# A minibinder against the Obg domain of GTPase Obg

## The covered surface

The binder covered a surface made mostly of loops on the Obg domain of GTPase Obg from Borreliella afzelii. This surface offered a hydrophobic patch of phenylalanines, exposed backbone available for hydrogen bonding, and a border of polar and charged side chains.

Target sequence: YNFKDSVSITVVSGNGGSGCVSFLREKFNAKGGPDGGNGGSGGSVIFKVRENLRTLSFYKNGHVLCAKNGQPGMGFKRSGANGKDLILFVPPNTDIYNENDGTLLCRLENLNDEFVILKGGRGGLGNWNFKTSVRRAPRFAQPGESGNSLNVRLELFLV

Starting binder, 85 residues: SEEELARLVRQFAEENRDEVERSGFTEEELQEIAENLRKPGMSLEEIVAMLALIVAAAAAPPNEPVDFKARSGGSELRLIALPPQ

All structures and effects on binding described here came from computation rather than experiment.

In the starting design, binder helix 3 ran along the target from F130 to R136, while binder strand 2 and the loop after it followed target R139 to P143. Binder I33, L37, I54 and L79 gathered around target F130, with I54 and L79 also reaching F140. Each mutant was made from, and compared with, the best design so far, called the reference. Every swap refers to a binder position.

## Helix 3 and the strand 2 region

With N36→L, in helix 3, computed binding went down sharply. In the reference, the asparagine formed a hydrogen bond to the backbone of target K131. Leucine is similar in size, but its side chain cannot make that bond, so it may have put a nonpolar group against polar backbone. The mutant could not be placed reliably on the target, which left its contacts unknown and this explanation tentative.

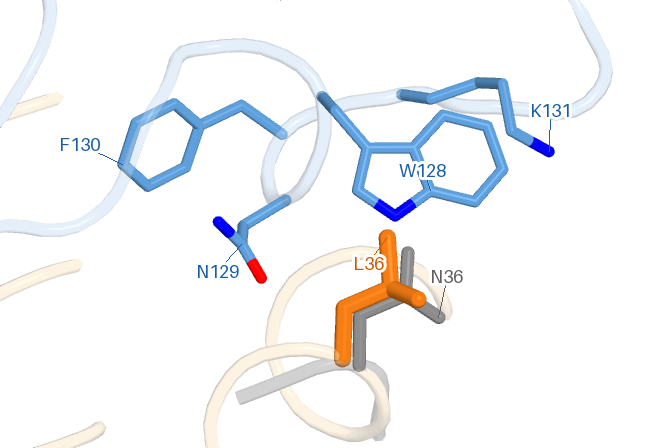
N36→L is overlaid on the earlier design's pose, with the old side chain in gray, the new one in orange, and target W128, N129, F130 and K131 in blue. The close-ups each come from a single predicted structure, whose polar contacts are dashed; the text follows the consensus of the predictions, so the two can differ.

The mutant combining E29→S in helix 3 with L79→M in strand 2 ranked worse than the reference. Binder E29 had lain against target T132, V134 and R136, forming a hydrogen bond to T132 and a salt bridge to R136. The short, uncharged serine kept only the packing against T132. Nearby, binder F25 gained contact with T132, but the backbone of binder G24 lost its hydrogen bond to R136. Methionine at 79 met target F130, F140 and A141, just as leucine had. The contacts pointed to the looser hold on R136 as the likelier cost, although neither swap was tried alone.

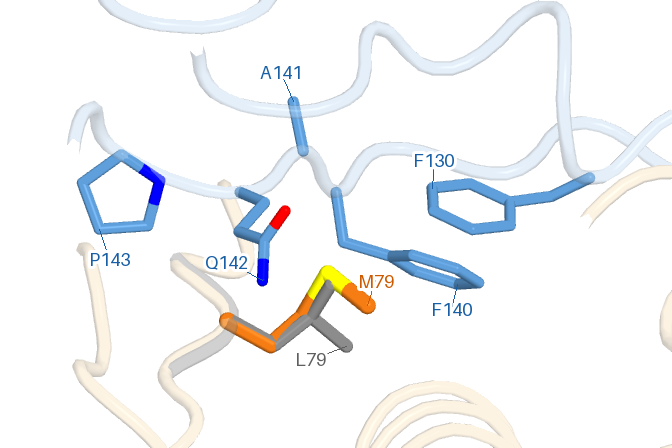
The L79→M swap is shown with target F130, F140, A141, Q142 and P143.

L82→E, in the loop after strand 2, was predicted to weaken binding. Leucine had rested on target V21 while its backbone paired with that of target R139. Glutamate still made a backbone hydrogen bond to R139 but left V21, a hydrophobic partner poorly suited to a carboxylate. Elsewhere, binder P83 lost its bond to R139 and binder P40 lost contact with target L125. New backbone bonds from binder P61 and E64 to R139, and a contact between binder L79 and target Q142, apparently did not compensate.

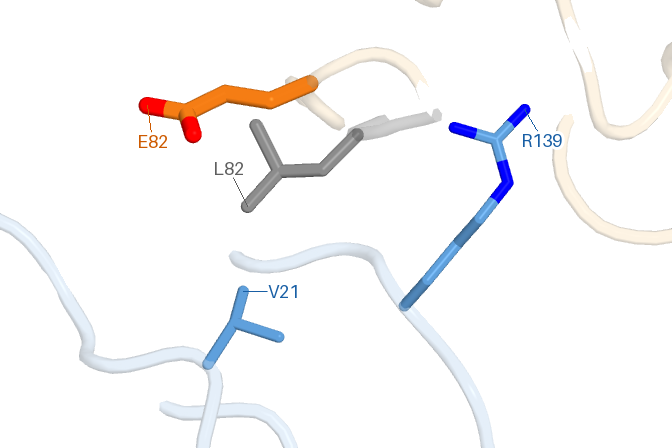
Target V21 and R139 are drawn beside the L82→E swap.

The strand 2 swap I80→K left computed binding about where it was. Both residues made a backbone-to-backbone hydrogen bond with target A141 and leaned against target P143. A backbone bond does not require a particular side chain, and the hydrocarbon stem of lysine could plausibly stand in for isoleucine against the proline ring. The reference kept I80.

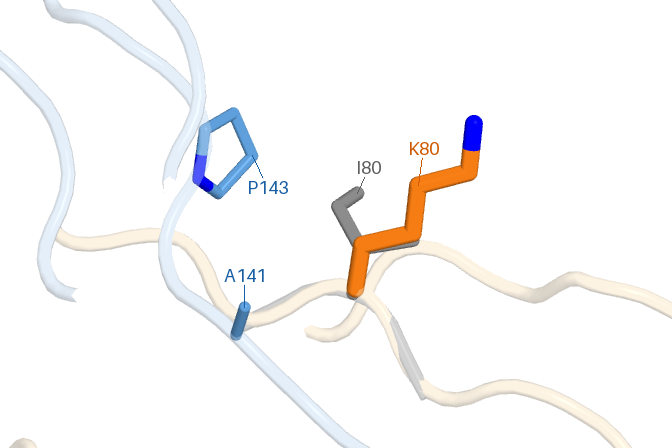
The I80→K swap appears with target A141 and P143.

## Glutamates on helices 3 and 4

E46→R reversed a charge in helix 4, and the mutant ranked about level with the reference. Glutamate had formed a salt bridge with target R122. Arginine brought a positive charge close to R122 but formed its own salt bridge with target E145, and binder N36 gained a hydrogen bond to the backbone of target N129. Because the target presented both charges here, the gains and losses may have cancelled. The swap was not carried forward.

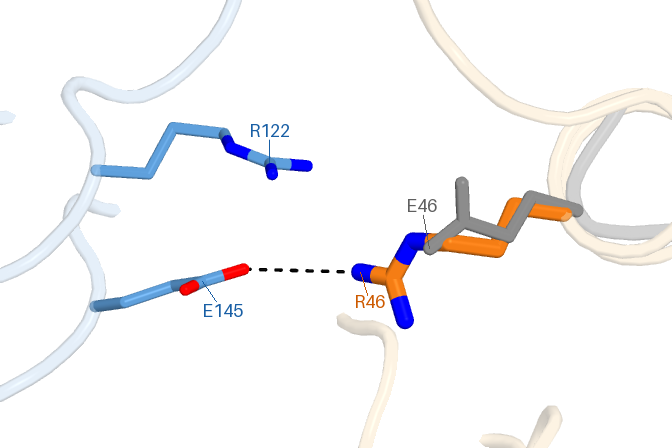
The E46→R swap is shown with target R122 and E145.

Trimming a helix 3 side chain with E32→A made no appreciable difference to predicted binding. Glutamate had touched target T132 and S133 and hydrogen-bonded to the side chain and backbone of S133. Alanine made no lasting contact, and the bond from binder N36 to the backbone of target K131 also disappeared. The contacts alone did not explain this tolerance, though exposed hydrogen bonds often contribute little because water can replace them. E32 stayed in the reference.

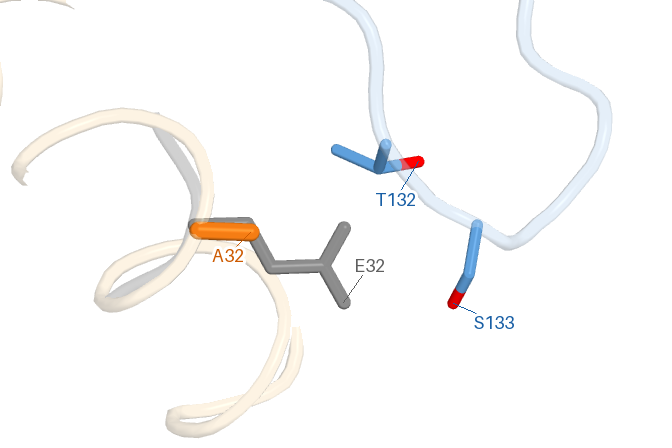
Target T132 and S133 are drawn beside the E32→A swap.

## Strand 2 and the following loop

When L79→F and L82→Y were made together, the mutant scored far below the reference. Leucine at 79 had reached target F130, F140 and A141, whereas phenylalanine met only F140. Tyrosine at 82 preserved the contact with target V21 and the backbone pairing with R139, and added packing against R139. Binder M50 came into contact with target F130, while binder E29 stopped packing against R136. A rigid ring at 79 may have fitted the hydrophobic patch poorly, but its effect could not be separated from that of the tyrosine.

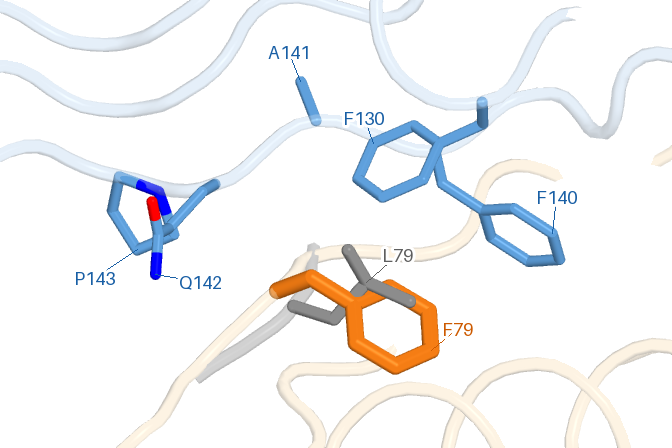
The L79→F swap appears among target F130, F140, A141, Q142 and P143.

The L82→I mutant ranked about the same as the reference. Isoleucine reproduced both the packing against target V21 and the backbone pairing with target R139. Set beside the glutamate result, this suggested that position 82 suited an aliphatic side chain, with some freedom in its branching. The starting design remained the reference.

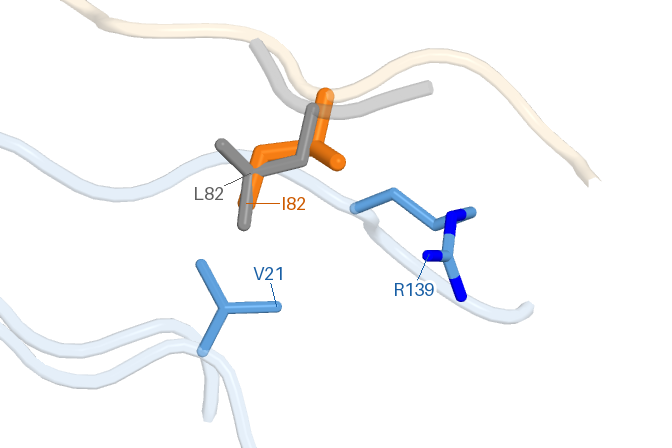
The L82→I swap is shown with target V21 and R139.

## Around target L125, Q142 and P143

With P40→N, in helix 3, computed binding went up. Proline had simply rested against target L125. Asparagine kept that contact and added hydrogen bonds to target N38 and N129, while binder N36 gained a bond to the backbone of N129. An amide side chain can both donate and accept hydrogen bonds, so it probably satisfied polar partners that proline could not. This mutant became the reference.

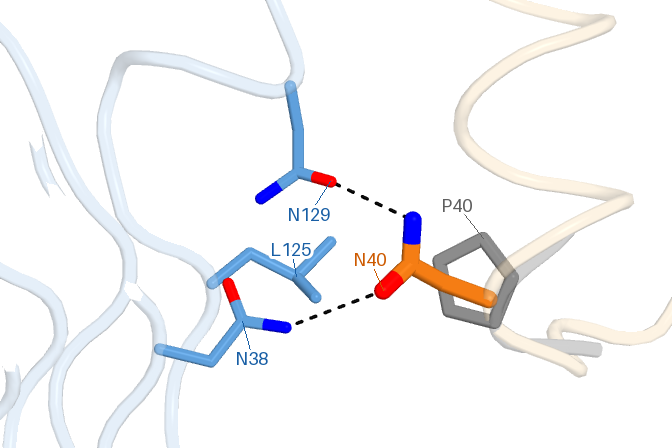
The P40→N swap is drawn with target N38, L125 and N129.

R78→I, in strand 2, scored below the new reference. Arginine and isoleucine both lay against target P143, so the contacts did not account for the drop. The length or charge of arginine may have mattered in a way that this shared contact did not reveal.

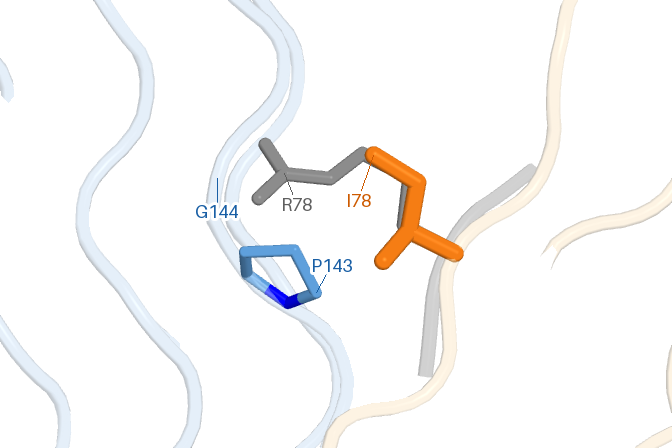
Target P143 and G144 appear beside the R78→I swap.

Together, M42→K in the loop after helix 3 and L77→Q in strand 2 were predicted to strengthen binding. Methionine had only grazed target L125 and Q142, and leucine had been similarly marginal near R122 and Q142. Lysine settled against L125, and both new residues formed hydrogen bonds to Q142. Binder M50 also gained contact with target F130. Giving Q142 polar partners seemed to outweigh placing lysine near the positive charge of target R122, although neither swap could be credited alone. Both joined N40 in the reference.

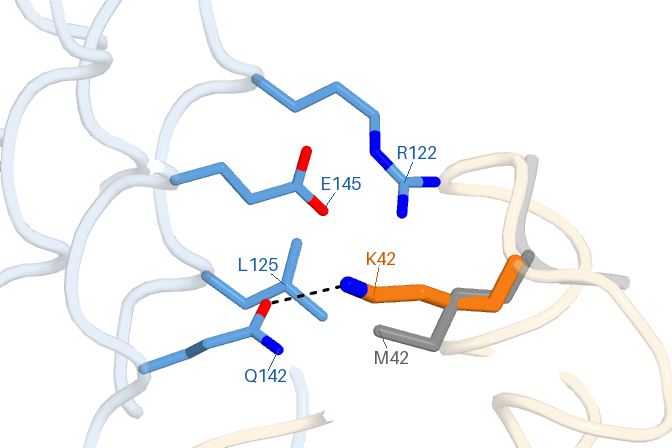
The M42→K swap is shown with target R122, L125, Q142 and E145.

The strand 2 pair R78→Q and I80→V ranked far worse than that reference. Binder R78 and I80 had both touched target P143, with I80 also pairing its backbone with that of A141. No dependable arrangement of the mutant complex emerged, so the new contacts could not be read. Shortening both side chains may have removed support around P143, which would be consistent with the tolerance for a long lysine at 80 and the cost of isoleucine at 78.

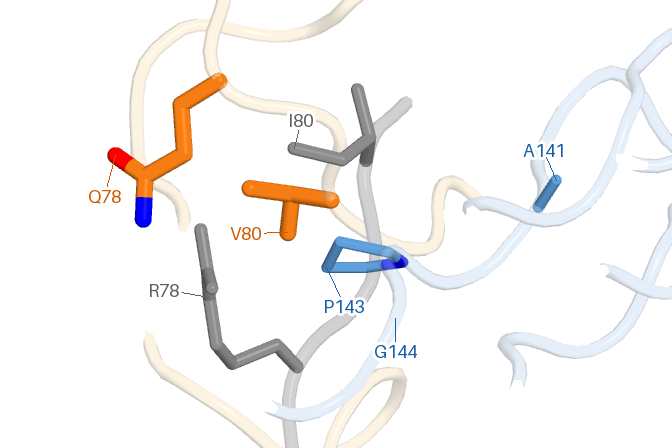
The R78→Q and I80→V swaps are drawn with target A141, P143 and G144.

## The phenylalanine patch and its borders

Combining E29→S with L79→F sent computed binding steeply down. Serine again kept only the packing against target T132, giving up the hydrogen bond there, the contact with V134 and the salt bridge to R136. Binder G24 and F25 lost their hold on R136 as well. Phenylalanine this time retained the leucine's contacts with target F130, F140 and A141 and added Q142, and binder E46 no longer sat near the like charge of target E145. The drop was larger than when S29 accompanied M79, hinting that the ring carried a cost despite its contacts, although the two mutants came from different references.

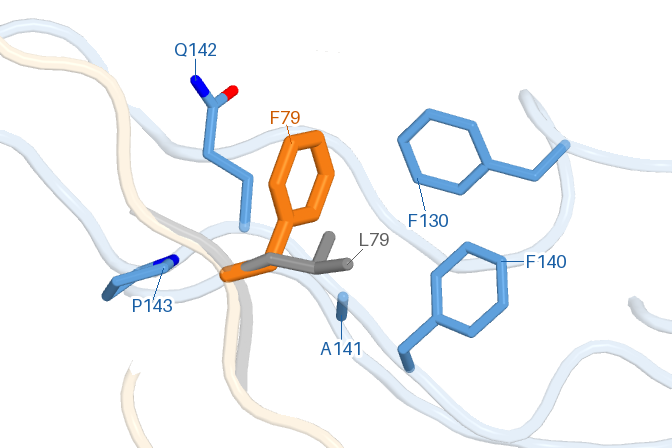
Target F130, F140, A141, Q142 and P143 are shown with the L79→F swap.

A81→V, in strand 2, ranked worse than the reference. Alanine had made only glancing contact with target R139 and F140. Valine packed against F140, but binder L79 lost its contacts with target F130 and A141. The added bulk probably shifted the strand, gaining a local contact at the expense of a neighbour's fit.

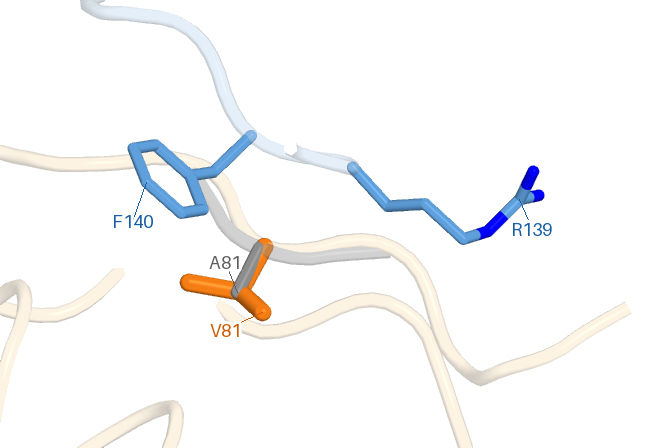
The A81→V swap appears with target R139 and F140.

The helix 3 swaps E32→D and N40→L were together predicted to weaken binding greatly. The shorter aspartate failed to maintain the glutamate's contacts with target T132 and S133. Leucine touched target L125 and N129 but lacked the asparagine's hydrogen bonds to N38 and N129, and binder K42 came away from L125. Since alanine at 32 had shed the same contacts without evident cost, position 40 was the likelier cause, though a penalty specific to aspartate could not be excluded.

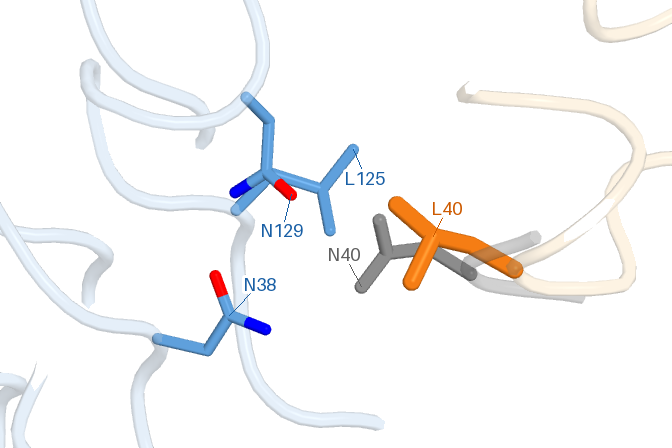
The N40→L swap is drawn with target N38, L125 and N129.

A mutant with the loop swaps F25→G and P84→K scored below the reference. Phenylalanine had lain against target R136, whereas glycine only brushed R135. Binder G24 lost its backbone bond to R136, and binder E29 transferred its packing and salt bridge from R136 to R135. At 84, a proline that scarcely reached target R139 became a lysine close to the like charge of target K31. Either the release of R136 or the repulsion could have contributed.

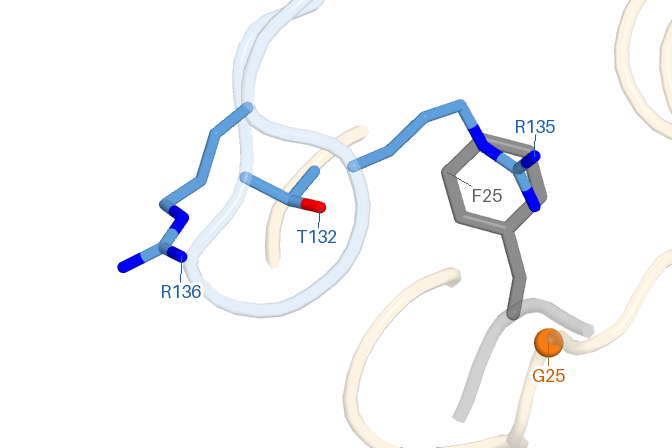
The F25→G swap is shown with target T132, R135 and R136.

## The whole interface

The best design overall carried P40→N, M42→K and L77→Q. It ranked better than the starting design, and its interface was predicted with confidence.

Final binder: SEEELARLVRQFAEENRDEVERSGFTEEELQEIAENLRKNGKSLEEIVAMLALIVAAAAAPPNEPVDFKARSGGSEQRLIALPPQ

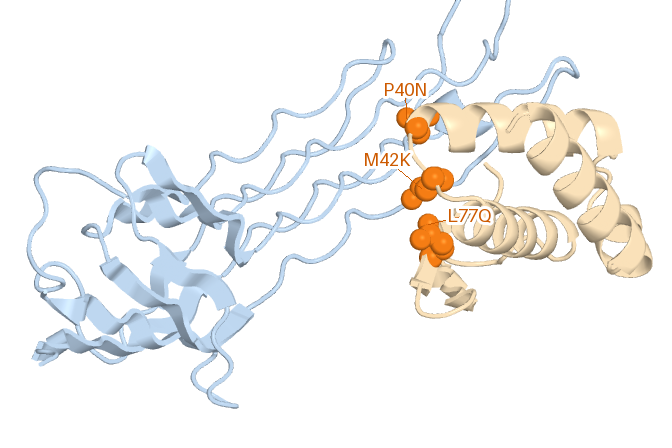
The whole final complex is shown with the target in pale blue, the binder in pale orange, and the side chains changed by P40→N, M42→K and L77→Q as orange spheres.

The predictions favored a nonpolar, nonaromatic centre, with binder I33, M50, I54 and L79 against the patch formed by target F130 and F140. Beside it, they favored a small residue at 81, leucine or isoleucine at 82 against target V21, and backbone pairing from binder 80 and 82 to target A141 and R139. Near target P143, arginine was preferred at 78, while isoleucine or lysine served at 80.

Around that centre, the favored side chains matched the target's polar groups: asparagine at 40 for target N38 and N129, binder K42 and Q77 as a pair for target Q142, and binder E29 with F25 for target R136. Asparagine was preferred at 36, whereas 32 tolerated alanine and 46 tolerated arginine.

The predictions argued against leucine at 36, isoleucine at 78, valine at 81 and glutamate at 82. On the less direct evidence of paired swaps, they also argued against an aromatic ring at 79, leucine at 40, shortening 78 and 80 together, and cutting back the side chains that held target R136.